# Reading a Minibinder Interface on a SnoaL-like Protein

Our starting design is a 63-residue minibinder that lays two helices against a bacterial SnoaL-like domain-containing protein. Structures and effects on binding all come from computation, with nothing measured.

Target: MSTAATDEAAVRELHRGFIDANKVGDVAFLKAHMVPGDKLIWDNLNKSVYIGLDHICRLWEYLRYVSGGVPAQVEVWDEQVHVVGDLAWVHAMMRFQADFGPVGKVDMPSRETEIWQRIDGEWKMVHFHCSIHEPEGAEGGL

Starting design: MTLEEKMPKSLKKMIELFKKLKEEQKKSGGKSNKTGSGETWKELDEVNKEFMKNFNKWEKERE

The binder's first helix runs along the target's strands, with Ile15 against target Phe100 and Val106, and Phe18 against target Leu45, Asn46, Met108 and Ile132. Its second helix sets Phe51, Phe55 and Trp58 along a target helix bearing Arg58, Leu59 and Tyr62. Binder Asp45 and Glu59 form salt bridges with target Lys47 and Arg58, respectively.

Each candidate alters the best design so far, and its substitutions carry forward only if it improves on that design.

## 1. K6L and M14Q

Do K6L and M14Q cost us anything in predicted binding? Yes, a great deal, and the model cannot place this candidate reliably. In the starting design, Lys6 lies against target Tyr65 and hydrogen-bonds to its backbone, while Met14 touches target Asn46. Leucine's side chain cannot make that bond, but either substitution could be responsible.

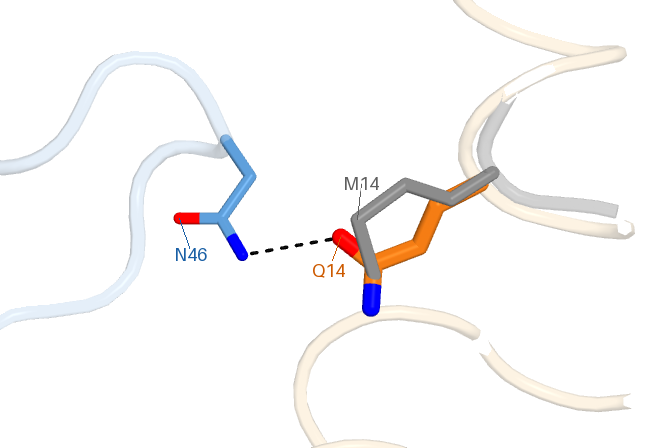
M14Q beside target Asn46, with the old side chain gray, the new one orange and target residues blue. Here and below, any dashes link polar atoms that lie close in one sampled model; the text follows the consensus of the predictions, so the two can differ.

## 2. L3K

How does L3K affect the computed thermodynamic favourability of binding? It goes down. Leu3 rests on target Ser67 and Phe100, whereas lysine finds no lasting partner, and nearby binder residues lose contacts too. A charged tip probably suits this greasy spot poorly.

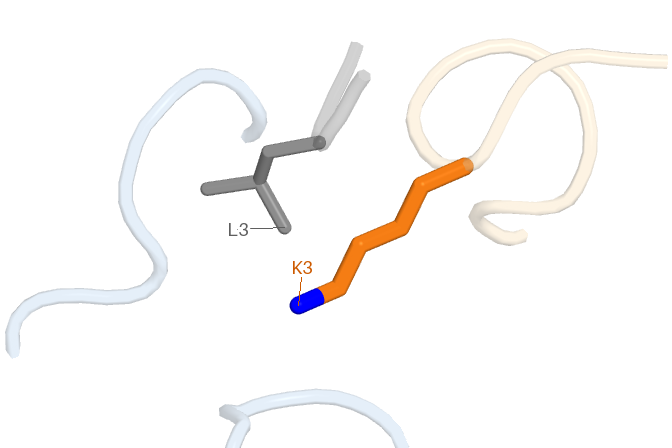
L3K, with the old binder laid onto the new pose and no target residue near enough to draw.

## 3. E4Q and K19E

Can you say whether the binder is expected to attach better after E4Q and K19E? No, it attaches far less well in the model, and its position is uncertain. Glu4 touches target Val103, while Lys19 has no regular partner. One substitution removes a charge and the other reverses one, but the contacts do not explain so large a drop.

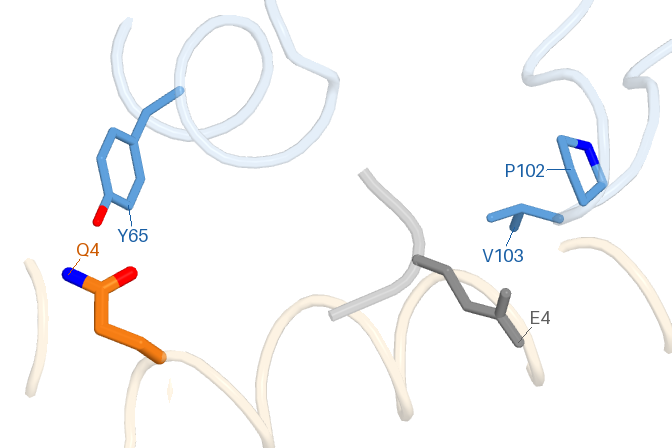
E4Q near target Tyr65, Pro102 and Val103, with the variant laid onto the earlier pose.

## 4. I15D

What effect should we expect from I15D on affinity? Predicted affinity decreases sharply, leaving no trustworthy pose. Ile15 sits against target Phe100 and Val106. Aspartate there would probably have to shed water without finding a compensating charge.

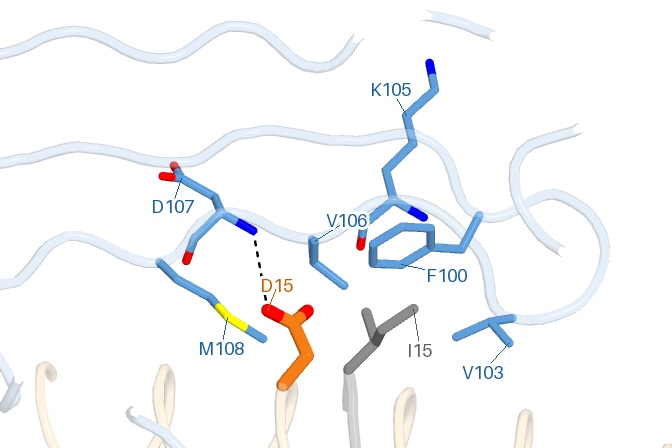
I15D among target Phe100, Val103, Val106 and Met108.

## 5. G30Q and W58M

Do we pay for G30Q and W58M in modelled binding? Yes, some is lost, and the placement becomes doubtful. Gly30, in the binder's loop, only grazes the target, whereas Trp58 covers target Glu61, Tyr62 and Tyr65. Losing that broad ring is a plausible cause, though the loop substitution may contribute.

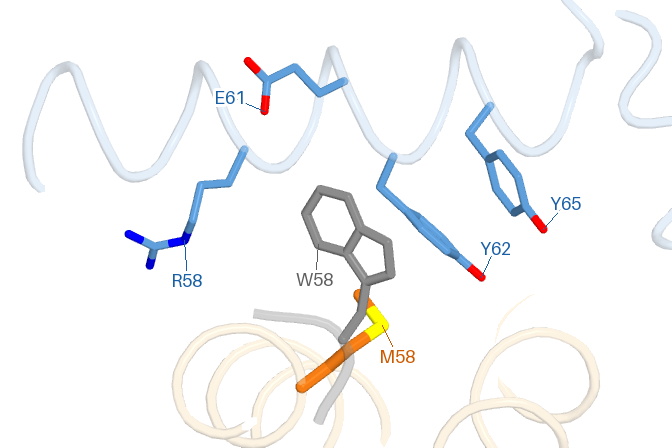
W58M beside target Arg58, Glu61, Tyr62 and Tyr65.

## 6. D45A and E59Q

What do D45A and E59Q do to the predicted favourability of binding? It falls. Ala45 gives up the salt bridge to target Lys47, and Gln59 touches target His55 and Arg58 without glutamate's charge pairing. The binder also shifts, so we cannot blame either lost bridge alone.

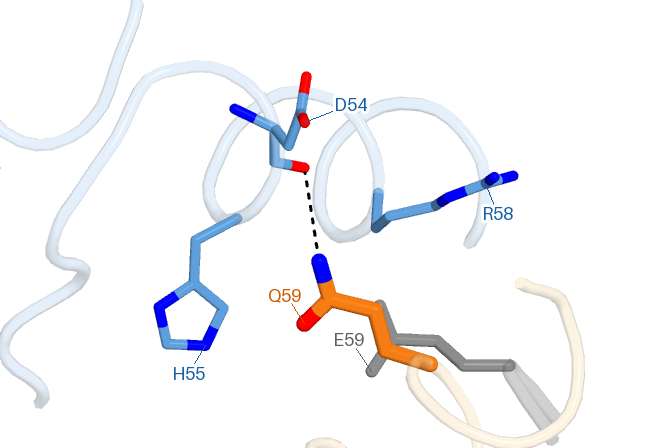
E59Q near target Asp54, His55 and Arg58.

## 7. N48A

Would you say the modelled binder attaches better after N48A? No, about as before. Asn48 hydrogen-bonds to target Asn46 and Ser48, while alanine merely brushes Asn46. Binder Lys22 and Lys26 now reach target Glu134, which may compensate. Hydrogen bonds can also add little when water offers equally good ones.

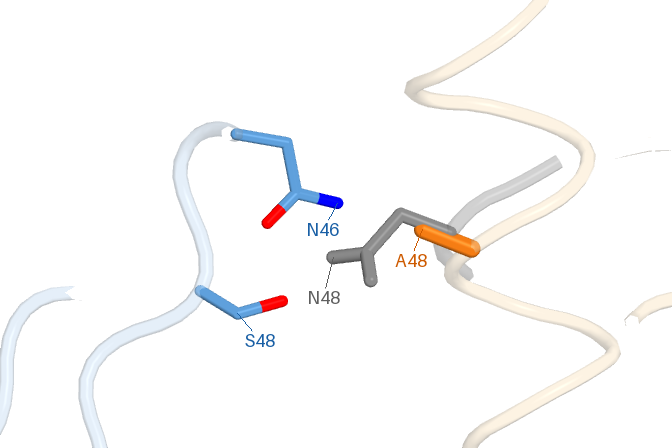
N48A beside target Asn46 and Ser48.

## 8. M14Q and F55K

How does affinity respond to M14Q and F55K? It is predicted to decrease greatly, with no dependable placement. Phe55 nestles among target His55, Arg58, Leu59 and Tyr62, so lysine would bring positive charge close to an arginine. Yet M14Q, at the contact with target Asn46, also appears in the first candidate and could share the blame.

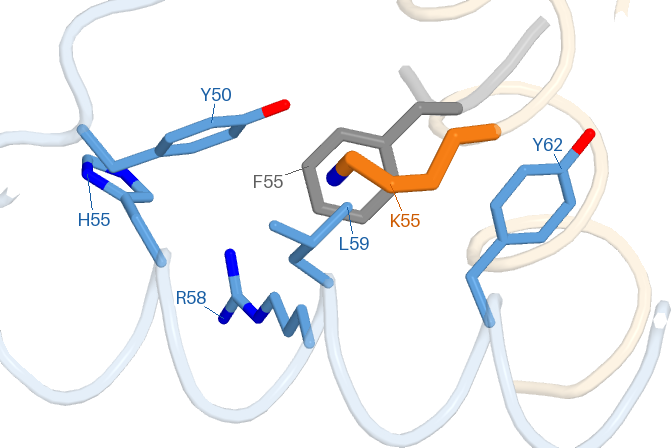
F55K among target Tyr50, His55, Arg58, Leu59 and Tyr62.

## 9. F18L and F55L

Is there a cost in computed binding from F18L and F55L? No, binding roughly holds. Leu18 keeps target Asn46 and Met108 but lets go of Leu45 and Ile132. Leu55 keeps target Arg58, Leu59 and Tyr62 but loses His55. The binder shifts, bringing its Leu11 against target Leu63 and Val103, which may offset the smaller side chains.

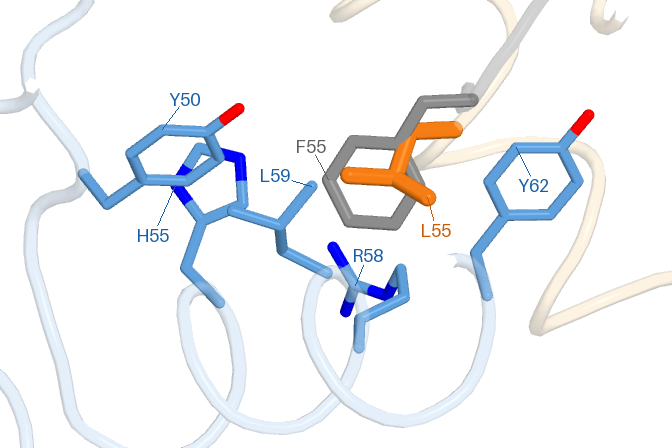
F55L among target His55, Arg58, Leu59 and Tyr62.

## 10. F51W and E59A

Which way do F51W and E59A move the modelled favourability of binding? It goes up, and both carry forward. Phe51 touches target Leu59, Tyr62 and Leu63. Tryptophan keeps Tyr62 and adds a hydrogen bond to target Tyr50, something phenylalanine, lacking a ring NH, cannot donate. Ala59 still touches target Arg58, without the salt bridge.

The binder settles differently too: Leu3 leaves the target, while Met7 meets target Tyr62. The new bond is an attractive explanation, but neither substitution is tested alone.

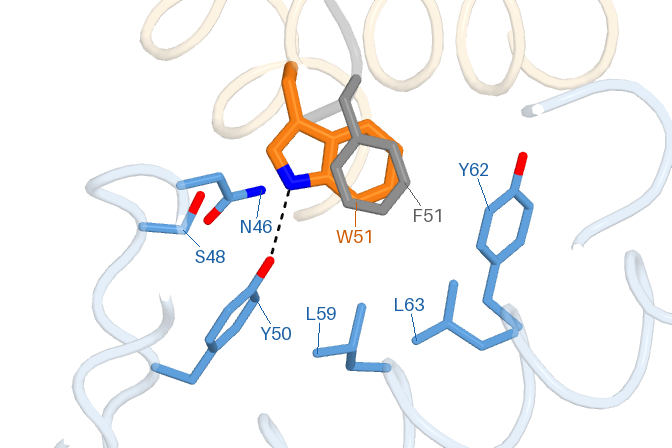
F51W among target Tyr50, Leu59, Tyr62 and Leu63.

## 11. F55S and A59G

After F55S and A59G, is the binder predicted to attach better? No, much as before. Phe55 now lies against target Tyr50, His55, Arg58 and Leu59, but serine only skims Tyr50 and Arg58. Glycine likewise loosens alanine's contact with that arginine. Binder Trp58 gains target Glu61 and Tyr65, and binder Asn56 switches its hydrogen bond from target His55 to Arg58, perhaps making up the difference.

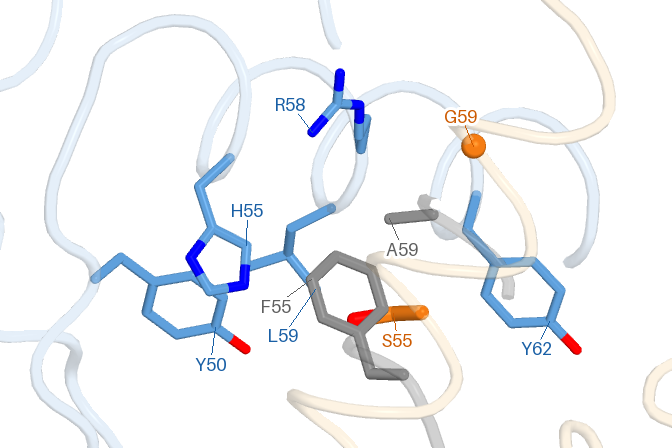
F55S and A59G near target Tyr50, His55, Arg58 and Leu59.

## 12. P8Q

How would you judge the effect of P8Q on affinity? Predicted affinity increases, so we keep it. Pro8 touches target Pro102 and Val103, and glutamine retains only Val103. Elsewhere, binder Ile15 gains target Gly104 and binder Trp41 gains target Ile132. Replacing proline restores a backbone NH, which may let the first helix seat better.

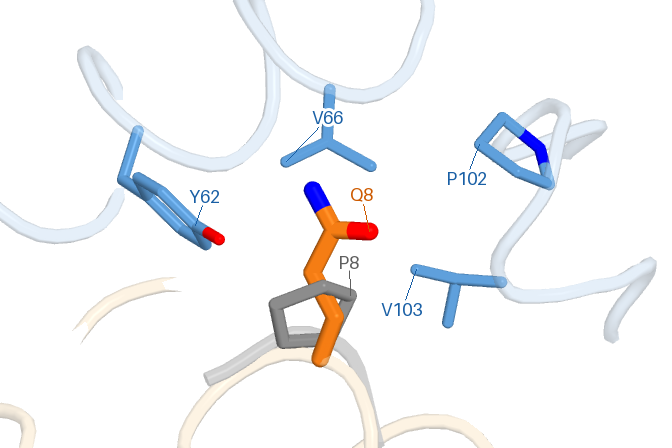
P8Q near target Tyr62, Val66, Pro102 and Val103.

## 13. F55M

Does F55M cost us any predicted binding? Yes, a large amount. Methionine still meets target Tyr50, Arg58 and Leu59 but loses His55, and binder Phe18 slips off target Asn46. A flexible chain may fill this site less well than a flat ring. Since leucine and serine are tolerated in other combinations, though, the contacts cannot fully explain the drop.

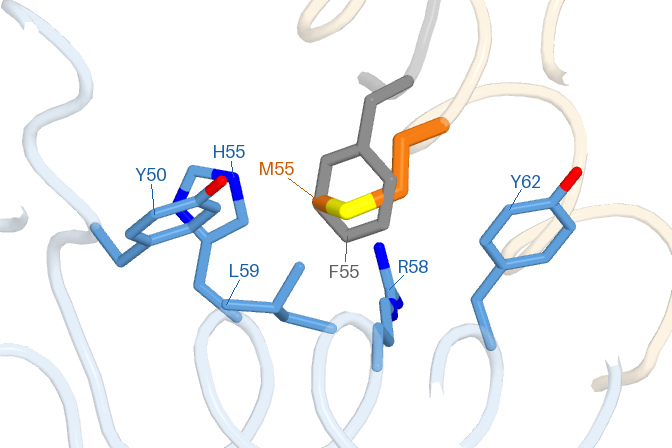
F55M among target Tyr50, His55, Arg58 and Leu59.

## 14. E4V and I15L

What happens to the computed favourability of binding with E4V and I15L? It drops steeply. In the current pose, Glu4 lies against target Tyr62 and Tyr65 and hydrogen-bonds to the latter, while valine holds neither. Leu15 keeps target Val103 and Val106 but loses Gly104. The lost bond, the altered branching or both may matter.

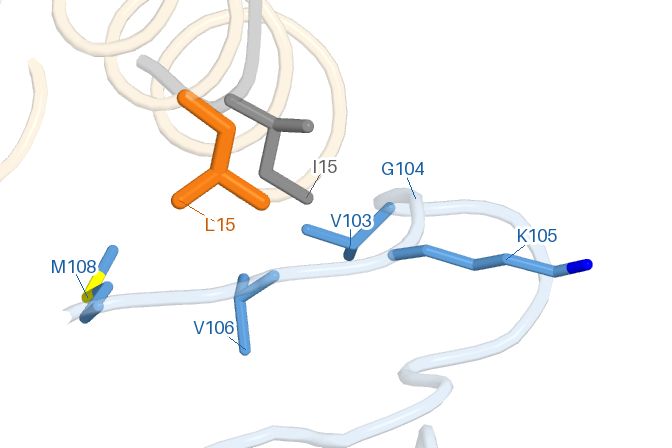
I15L beside target Val103, Gly104 and Val106.

## 15. F55M and N56G

Should we expect better attachment after F55M and N56G? No, the prediction is far poorer, and the pose is unreliable. Glycine removes the hydrogen bond from binder Asn56 to target His55 and tends to loosen helices. F55M already fares badly alone, so glycine offers no rescue, and its own cost is unclear.

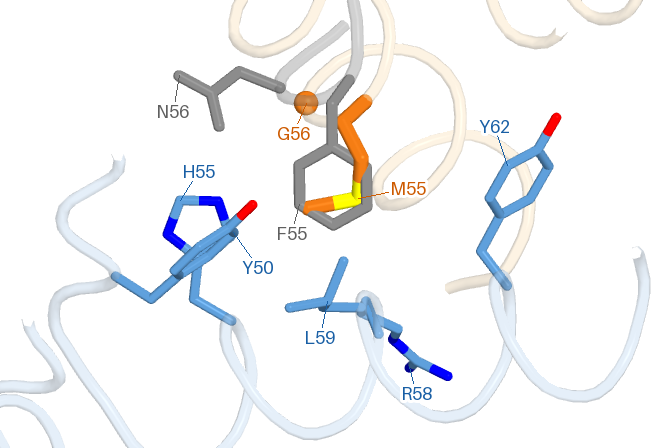
F55M and N56G near target Tyr50, His55, Arg58 and Leu59.

## 16. F18L and W41E

What is the effect of F18L and W41E on modelled affinity? It increases, and both join the best design so far. Leu18 gives up target Leu45 but keeps Asn46, Met108 and Ile132. Glu41 trades tryptophan's contact with target Ile132 for a salt bridge to target Lys47. Binder Lys22 also settles against target Met108 and Pro109. Charge pairing and reduced crowding may both help, and we cannot separate them.

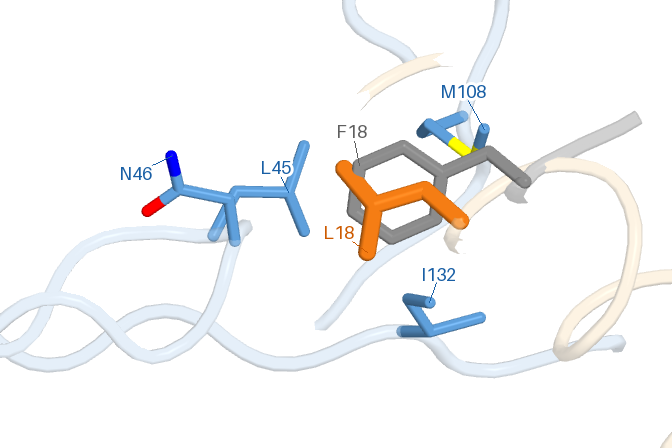
F18L among target Leu45, Asn46, Met108 and Ile132.

## 17. E4F and L18Y

Do E4F and L18Y come at a price in predicted binding? Yes, a heavy one. Phe4 lies against target Tyr62 and Tyr65 and bonds to Tyr62 through its backbone, but glutamate's bond to Tyr65 is gone. Tyr18 loses target Met108, and binder Lys22 detaches from target Asp107, Met108 and Pro109. The larger, more polar ring may disturb that patch, though either substitution could be at fault.

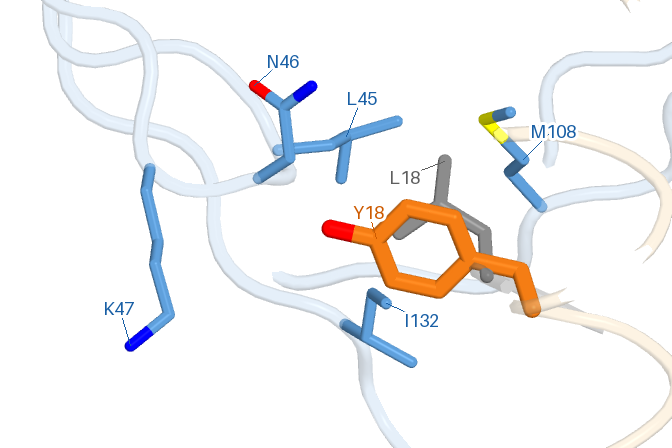
L18Y near target Asn46, Met108 and Ile132.

## 18. Q8H and K26Y

How is the expected favourability of binding affected by Q8H and K26Y? It goes down. His8 keeps glutamine's contact with target Val103 and adds a hydrogen bond to target Tyr62. Position 26 stays peripheral, grazing target Pro109 instead of Glu134. These contacts do not account for the decline, and an added hydrogen bond evidently guarantees nothing.

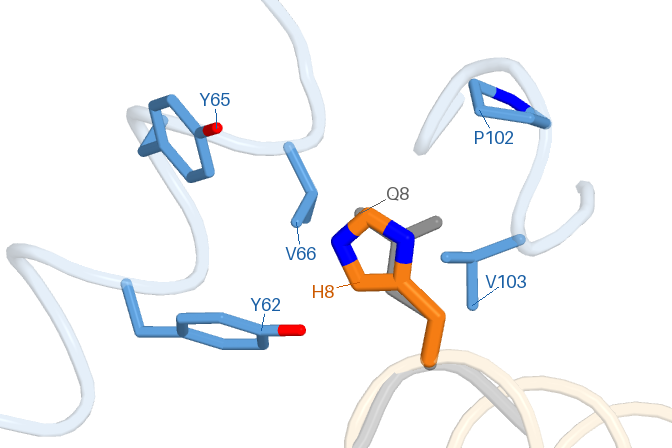
Q8H near target Tyr62, Val66 and Val103.

## 19. F55S

Can you tell whether the modelled binder attaches better with F55S alone? No, it attaches far less well. Serine abandons target Tyr50, His55 and Leu59 and scarcely reaches Arg58, while binder Asn48 loses its hydrogen bonds to target Asn46 and Ser48. F55S is tolerated alongside A59G in an earlier design, so the ring's value seems to depend on its surroundings.

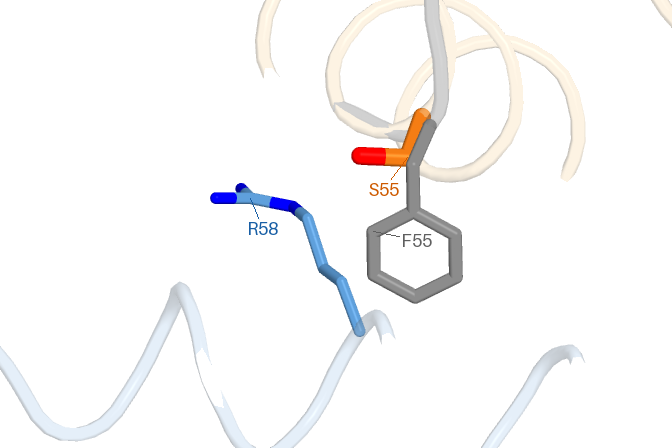
F55S near target Arg58, with the old binder laid onto the new pose.

## What the target asks of a binder

The best design overall is candidate 16, carrying P8Q, F18L, W41E, F51W and E59A. It is predicted to bind far better than the start, with a confidently modelled interface.

Final design: MTLEEKMQKSLKKMIELLKKLKEEQKKSGGKSNKTGSGETEKELDEVNKEWMKNFNKWAKERE

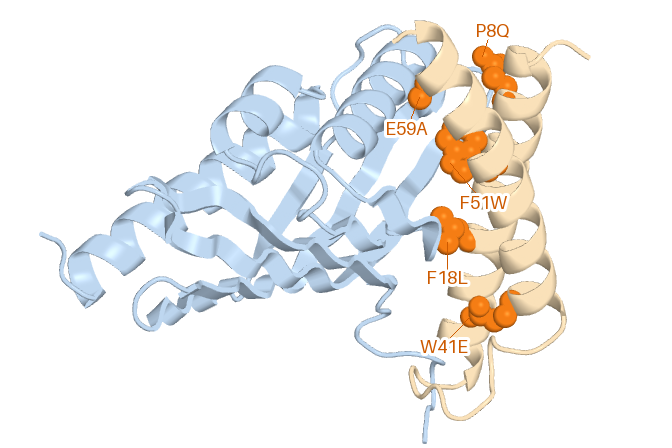
The whole final complex, with the target pale blue, the binder pale orange and side chains that differ from the start as orange spheres.

Along the binder's first helix, the predictions favor hydrophobic side chains facing the target's strands: Ile15 against Val103 and Val106, and Leu18 against Met108 and Ile132. They prefer glutamine to proline at position 8. Glu4, bonded to target Tyr65, looks worth keeping, although every replacement comes paired with another substitution.

Along the second helix, they favor binder Glu41 opposite target Lys47, and aromatic rings on the target's helical face. Binder Trp51 bonds to target Tyr50, Phe55 covers target His55, Arg58 and Leu59, and Trp58 meets target Tyr62. Alanine suffices at position 59 alongside Trp51, and the hydrogen bonds of Asn48 appear dispensable in the starting design.

The predictions argue most clearly against putting a charge on a hydrophobic contact, as in I15D or L3K, and against replacing Phe55 by methionine or serine alone. They also favor rechecking each substitution in the current design, because a change tolerated in one setting can be costly in another.